# Fitting a helical minibinder to a cyclic nucleotide-binding domain

The surface this binder covers is mostly helical, with exposed hydrophobic side chains, scattered charges, and strands and loops along one side. It belongs to a cyclic nucleotide-binding domain (cNMP-BD) protein from Cyanophyceae.

The target sequence: MTSAATHDKLQRLQPVGIFAATPVEVLLQLAEAVEEVHLAAGEQLFAKGDLGTSMYVIVSGQVRIHIGDQTVVELADGEIVGELAALDPEPRSASVSAIDPTTLYRIEQATLQALMVDHPEIVQAVIKELAQRLRDTTAPYGFG

The starting minibinder, 84 residues long: MSARSVRIHRESAAALKELIREQERAIDEVERAGDPSLDTKLFLLREDAAITRAYKQFVIEVLVADQRARGGSEEDAERLRELY

A model of the two together, with the target as the first chain:
Amino acid sequence: MTSAATHDKLQRLQPVGIFAATPVEVLLQLAEAVEEVHLAAGEQLFAKGDLGTSMYVIVSGQVRIHIGDQTVVELADGEIVGELAALDPEPRSASVSAIDPTTLYRIEQATLQALMVDHPEIVQAVIKELAQRLRDTTAPYGFG
Amino acid sequence: MSARSVRIHRESAAALKELIREQERAIDEVERAGDPSLDTKLFLLREDAAITRAYKQFVIEVLVADQRARGGSEEDAERLRELY
């Protein structure tokens, strides 16, 4: 039986880009597995060089990806951080800190692994999102 | 592995290869322009290319581990690696 907390997490996961093509039963599995994380404004989620295999979905609020004091990009609701280290266990390539009070869902590498075995369509969904990121980065004034 | 799953993974492998080529072309074009105003774009392109390559390897490792857990042969594991 699905709990009210799991149902709320499902609703927050459905609009996230990499899950847009993911069947609802797969998202329910994910919702049961994620951990909610809360950051105060200015609080650091992780630092460049940290070891970790979790990735995070921004549910509400904003974070910045930065190297030292230099902000590279700001991310908001529905966007994902930390996926590189979750996929390839290398030190984090940059720091991530909350700009304002931020809620995230933490997704562990083992959770992704189990989902991919059981639901190969999630592999396609992630590829579609990465392709969309390329289009977004290159298209408005684009060179290709 | 079911016929449906095999088809999905064949399609995914082809899509990943094409995406990597497109990412490399985009990076090359920005690098060739030599325009410092594009430094943030270049960083983002390089990060996404790294993520895409890491994702490819992660998928391979997940599928190989599952094949081995189901009692599959080393030949089957190697064929999964070759698929991607």

Binder helix 1 follows the target from P120 past L134, while helix 2 reaches target V72, L84, M116 and R133. However believable they look, all structures and binding effects here are computed, not measured. Each mutant is compared with the reference, meaning the best design so far.

## The two contact helices

What happens with S12N in helix 1 and I51L in helix 2? The modelled interaction gets much stronger, and this mutant becomes the reference. Serine only grazes target V123, Q124 and I127, whereas the longer asparagine rests against them and hydrogen-bonds to the backbone of target P120. L51 keeps isoleucine's contacts with target E83 and L84 but leaves L130. Binder H9 also gains a hydrogen bond to the backbone of target V117. Either replacement could be responsible.

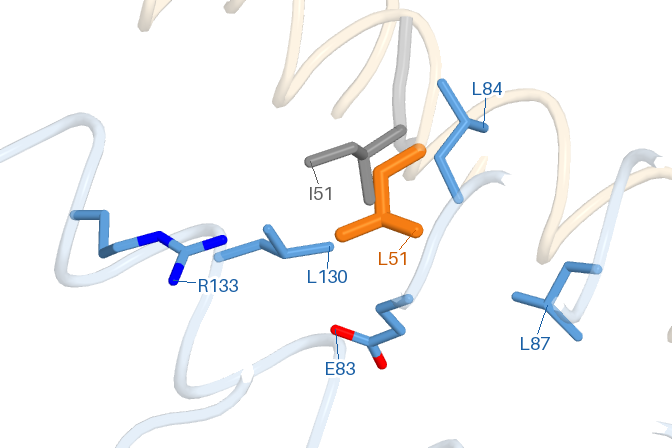
I51L, with the old side chain in gray, the new one in orange, and target E83, L84, L87, L130 and R133 in blue. The close-ups each come from a single predicted structure, whose polar contacts are dashed; some don't hold up in repeat predictions, and the text doesn't count them.

How do L16H and D48A fare? This mutant is expected to be a weaker binder. Histidine still meets target I127, though it is a more polar partner than leucine. Alanine gives up aspartate's salt bridge to target R133 and most of its contact with L130, plausibly the larger cost.

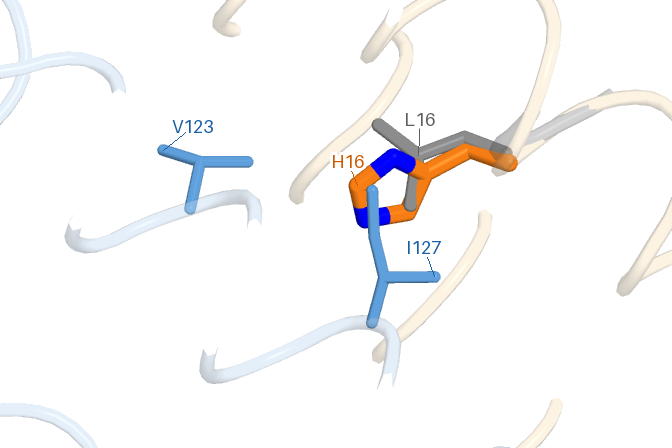
L16H beside target V123 and I127.

What about I8M, N12Y, F43M and L45K together? The modelled interaction gets much weaker, and the binder cannot be placed reliably. In the reference, I8 and N12 meet target P120, F43 covers target I67 and V72, and L45 touches target T137. Tyrosine may be too bulky for asparagine's site, but no single cause can be identified.

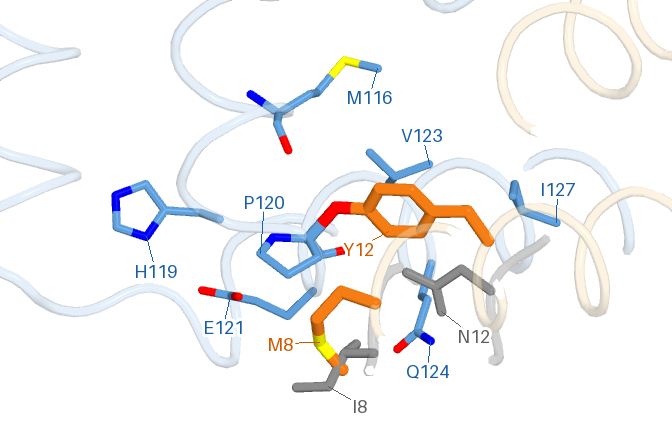
N12Y and I8M near target P120, V123, Q124 and I127.

Do two conservative replacements, E29D and F58Y, matter? The result is expected to be a much weaker binder, with no dependable binding geometry. E29 has no lasting target contact, while F58 lies against target Q113 and M116. Suspicion therefore falls on the added hydroxyl, which would be costly to bury without a partner.

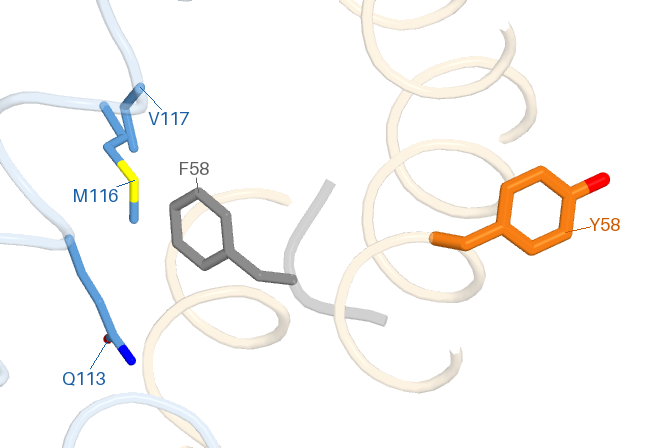
F58Y laid onto the reference pose, beside target Q113, M116 and V117.

## The ends of the interface

Where do S5V, N12A, T40N and K41A take us? They weaken the modelled interaction. The alanines remove hydrogen bonds to the target backbone at P120 and T137, and V5 sits more loosely on target P120 than serine does. N40 adds a hydrogen bond to the backbone of target T71, so a losing combination can still contain a new contact.

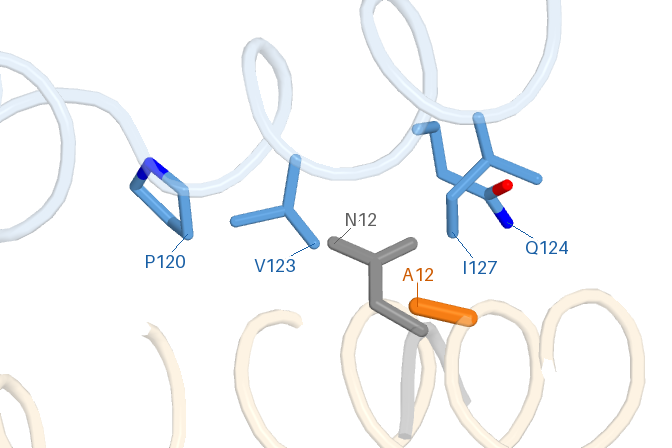
N12A facing target P120, V123, Q124 and I127.

And if the replacements are N12S, K41L, V64E and R81S? A much weaker binder is expected, and its placement is uncertain. V64 and R81 have no regular target partner, whereas N12 and K41 supply the backbone hydrogen bonds just described. Disturbing both ends may explain the result, although the other replacements could affect the binder's own fold.

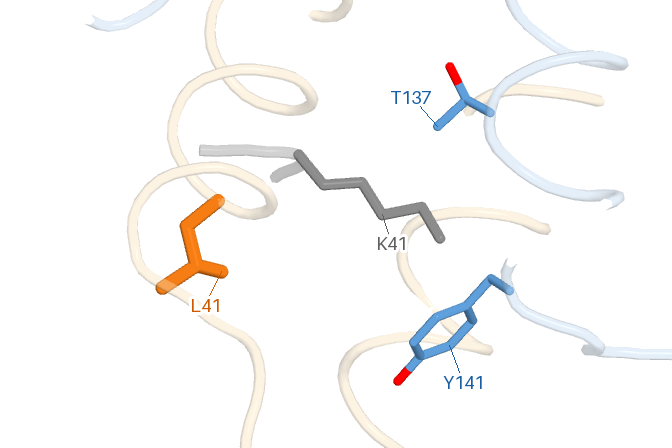
K41L laid onto the reference pose, with target T137 and Y141.

What comes of S5F, T52V, V59W and V62F, which add hydrophobic surface? The modelled interaction becomes much weaker. V52 reaches target L84, W59 extends from target V123 to M116 and V117, and F62 adds target Q113. But F5 loses serine's contact with target P120, the binder shifts, and H9 loses its hydrogen bond. The large rings probably cannot fit without displacing the helices.

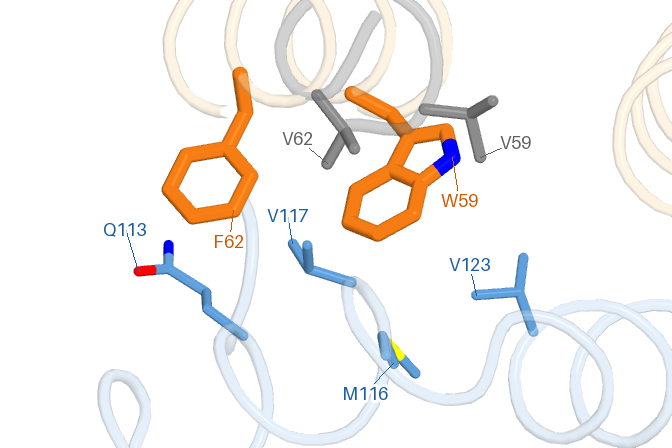
V59W and V62F against target Q113, M116, V117 and V123.

## The middle of helix 2 and its neighbors

How does the design respond to E29Q and Y55I? It is expected to be a weaker binder. Y55 nestles among target L87, M116, V123 and V126 and hydrogen-bonds to target E83. Isoleucine retains only L87. Q29 gains contact with target F143, apparently too little to offset the loss of a ring that serves both hydrophobic and polar neighbors.

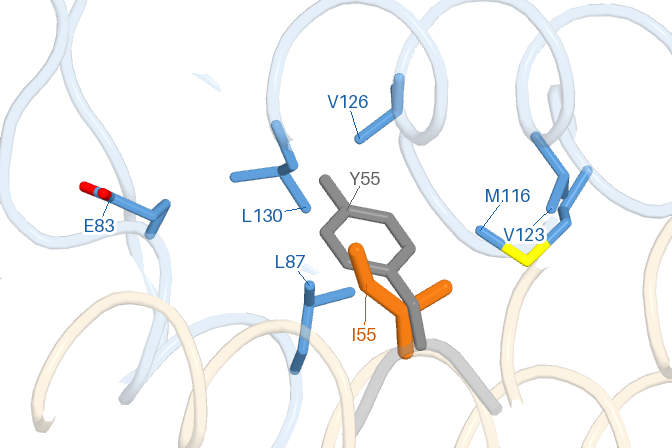
Y55I among target E83, L87, M116, V123 and V126.

What would you expect from H9I and D48Y? The modelled interaction gets much weaker. Histidine's hydrogen bond to target V117 and aspartate's salt bridge to target R133 both disappear. The binder moves, bringing I9 to target F143 and Y48 to target E83, L87 and V126. These contacts look like signs of displacement, since Y48 now occupies the area that Y55 holds in the reference.

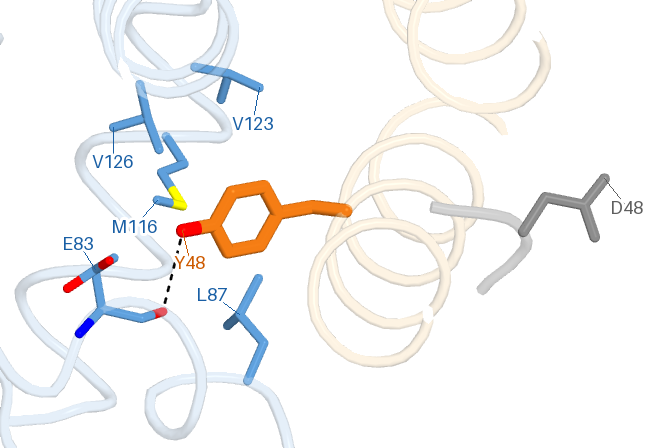
D48Y with the old binder laid onto the new pose, near target E83, L87 and V126.

What do I8W and the charge-preserving D48E do? They give what is expected to be a much weaker binder, with no trustworthy pose. Tryptophan may crowd target P120, where isoleucine rests, or glutamate's extra carbon may misalign the salt bridge to target R133. This pair cannot distinguish the two explanations.

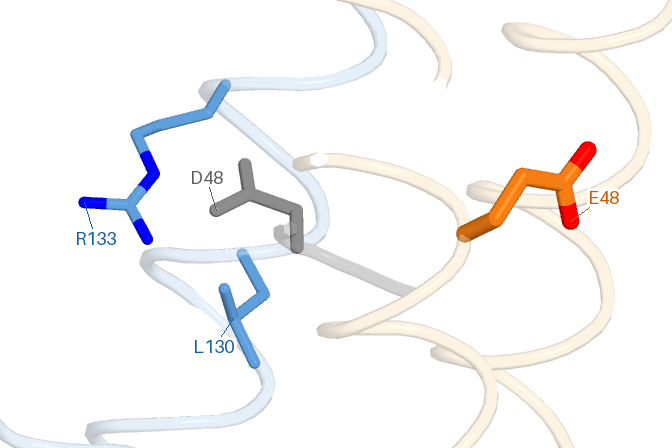
D48E laid onto the reference pose, beside target L130 and R133.

What if N12A and K41A come on their own? The modelled interaction is much weaker. Again the hydrogen bonds to the target backbone at P120 and T137 vanish, as does H9's bond to target V117. The earlier mutant that also carries S5V and T40N suffers less, suggesting that one or both of those replacements compensate.

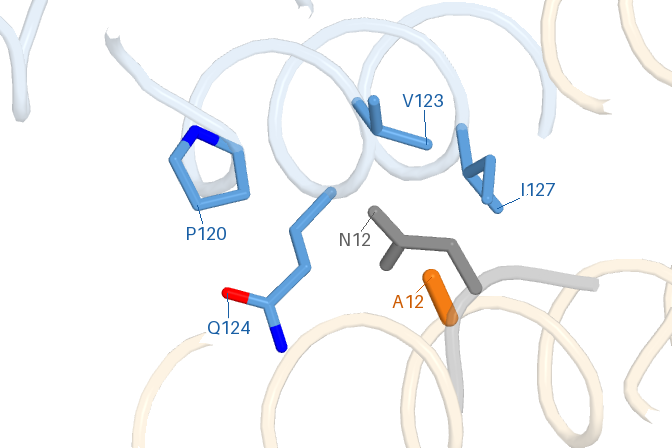
N12A with target P120, V123, Q124 and I127.

How do L51Y and F58S play out on helix 2? Expect a much weaker binder. Y51 keeps leucine's partners, target E83 and L84, and adds a hydrogen bond to the latter's backbone. Serine, however, cannot reproduce phenylalanine's contact with target Q113 and M116, and binder Y55 loses its bond to target E83. Both a gap at 58 and crowding at 51 are plausible costs.

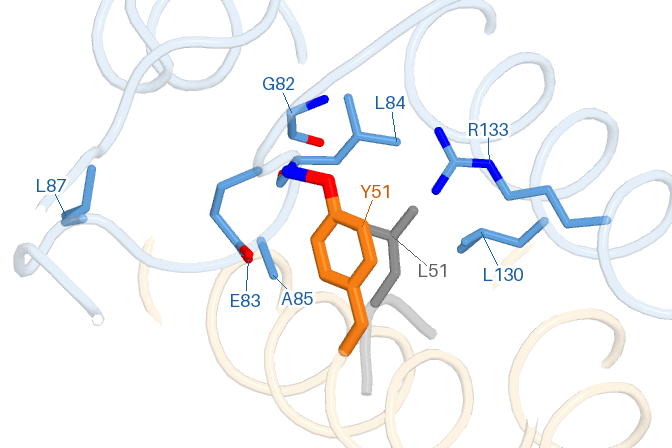
L51Y beside target E83, L84, A85 and L87.

## The strand edge and the central patch

What follows from T40N, T52S, Q57R and S73G? The modelled interaction gets stronger, and all four are carried into the new reference. N40 keeps threonine's contact with target V72 and hydrogen-bonds to target Q70 and the T71 backbone, a good use of an amide beside a strand. R57 forms a salt bridge with target D88, where glutamine has no steady partner. S52 still only brushes target L130, and loop position 73 stays out of contact. The new polar contacts are the likeliest contributors.

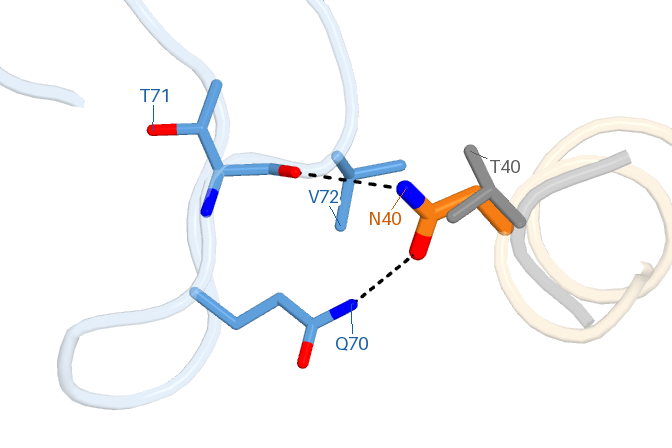
T40N alongside target Q70, T71 and V72.

What is the effect of R4Y, L19A, L44A and D48L? This mutant is expected to be a weaker binder. L48 touches target L130, R133 and L134 but cannot form aspartate's salt bridge. A19 loses target L130 and A131, A44 loses target V72 and V73, and Y4 drops a faint contact with target E121. The added hydrophobic contact at 48 seemingly fails to repay these losses.

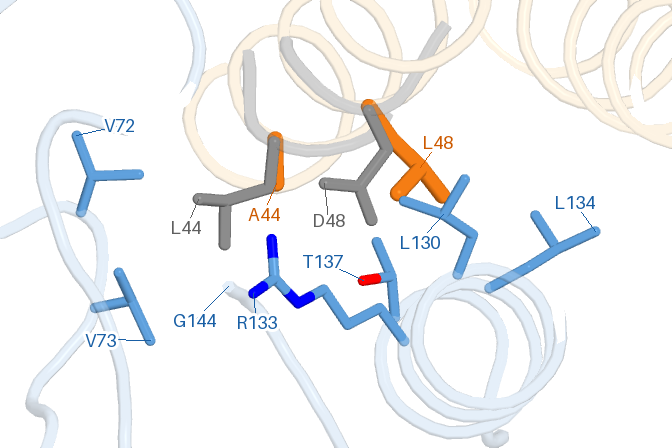
D48L and L44A with target V72, V73, L130, R133 and L134.

Suppose we make L51E and Y55F: what then? The modelled interaction weakens greatly. Unlike leucine, E51 forms a salt bridge with target R133, but it also puts a negative charge near target E83. F55 retains much of tyrosine's hydrophobic contact while losing the hydrogen bond to that same E83. Repulsion and the missing hydroxyl may both contribute.

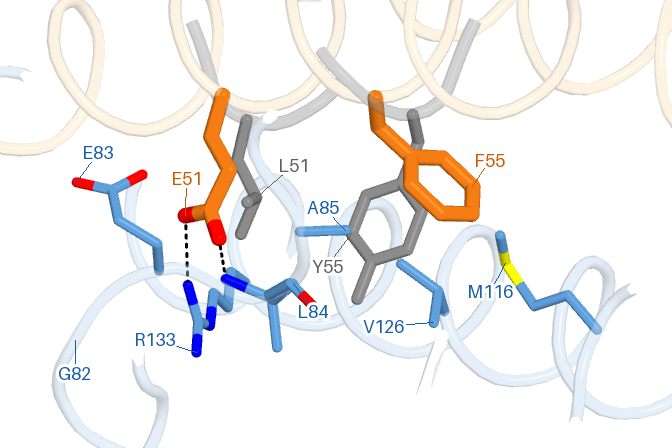
Y55F and L51E around target E83, L84, M116, V126 and R133.

## Along helix 1

How does the pair Q23Y and S52I compare? The modelled interaction stays about the same, so the reference stands. Y23 keeps glutamine's contact with target L134 and hydrogen-bonds to the backbone of target L130, which I52 meets more fully than serine does. Binder V59 loses target V123, so gains and losses may cancel.

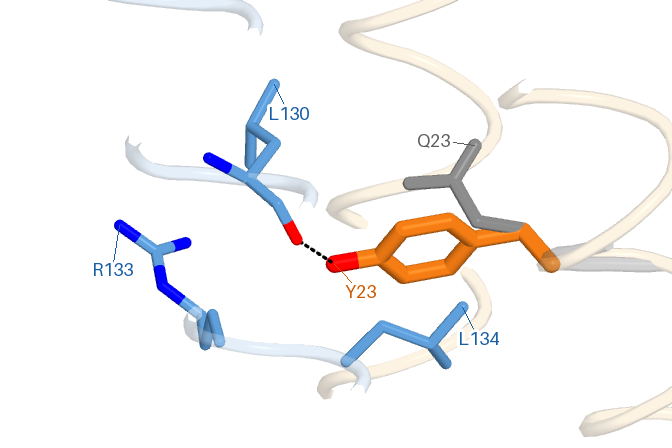
Q23Y near target L130, R133 and L134.

What do you make of R10Y, N12A, R57Q and E82Q? This mutant is expected to bind about as well as the reference and is not kept. A12 loses the hydrogen bond to target P120 and Q57 loses the salt bridge to target D88, while positions 10 and 82 remain out of contact. The contacts do not explain this tolerance, which cautions against calling N12 or R57 essential.

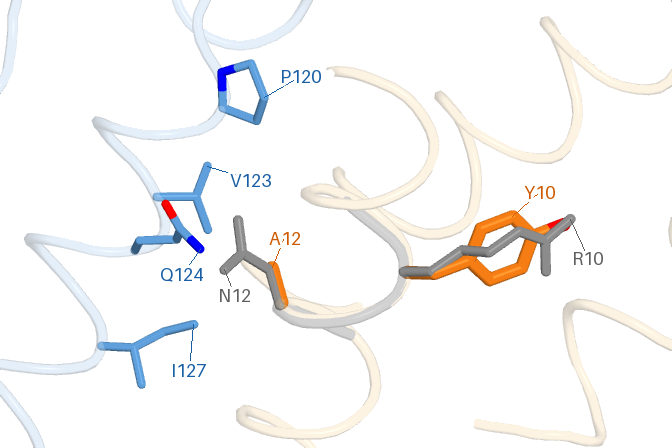
N12A and R10Y, shown with target P120, V123, Q124 and I127.

What changes with S5V and E29R? The modelled interaction is essentially unchanged, and neither replacement is kept. Valine rests on target P120 as serine does, and arginine makes fuller contact with target F143 than glutamate. These peripheral positions appear to accept both changes.

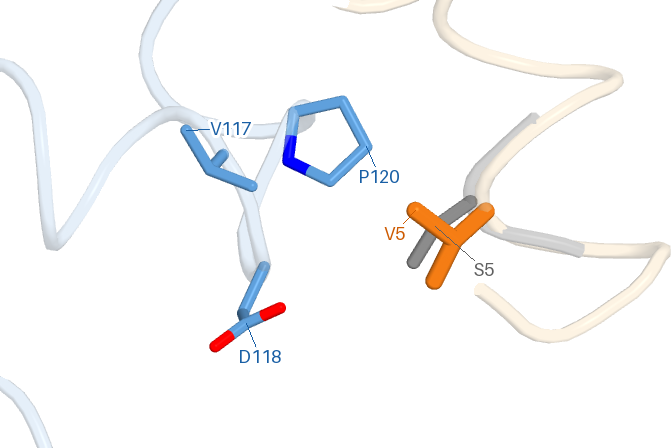
S5V beside target V117, D118 and P120.

## The whole interface

The best design carries S12N, T40N, I51L, T52S, Q57R and S73G. It is expected to be a much stronger binder than the starting design, and its interface is predicted with confidence.

Its sequence: MSARSVRIHRENAAALKELIREQERAIDEVERAGDPSLDNKLFLLREDAALSRAYKRFVIEVLVADQRARGGGEEDAERLRELY

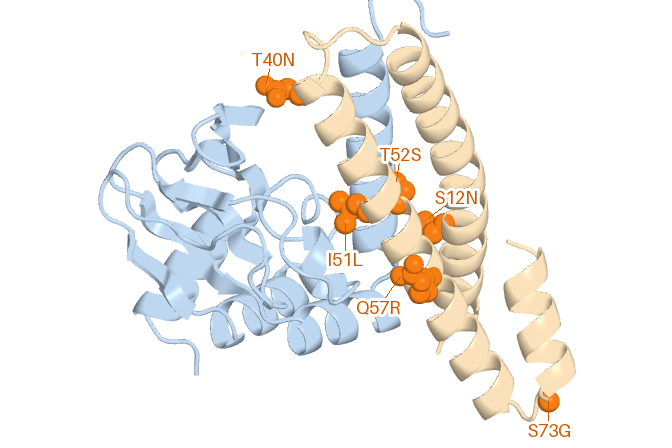
The whole final complex, with the target in pale blue, the binder in pale orange, and side chains that differ from the start as orange spheres.

So what does this target want? Because every mutant combines replacements, the answer for any one position is an inference. At the center, the predictions favor aspartate at binder position 48 facing target R133, leucine at 51 beside target E83 and L84, tyrosine at 55 spanning the hydrophobic patch and target E83, and phenylalanine at 58 against target M116. Leucines at 16, 19 and 44 cover the neighboring hydrophobic surface.

Toward the edges, the predictions favor polar side chains that reach the target backbone: binder H9, N12, N40 and K41. Binder R57 complements target D88, though it and N12 can be replaced in one combination without a clear cost.

The predictions disfavor crowding helix 1 and the far end of helix 2 with large rings near target V117 and P120, placing an acid beside target E83, shrinking the central aromatics, and removing binder N12 and K41 together. New contacts seem to help only when the central ones stay in place.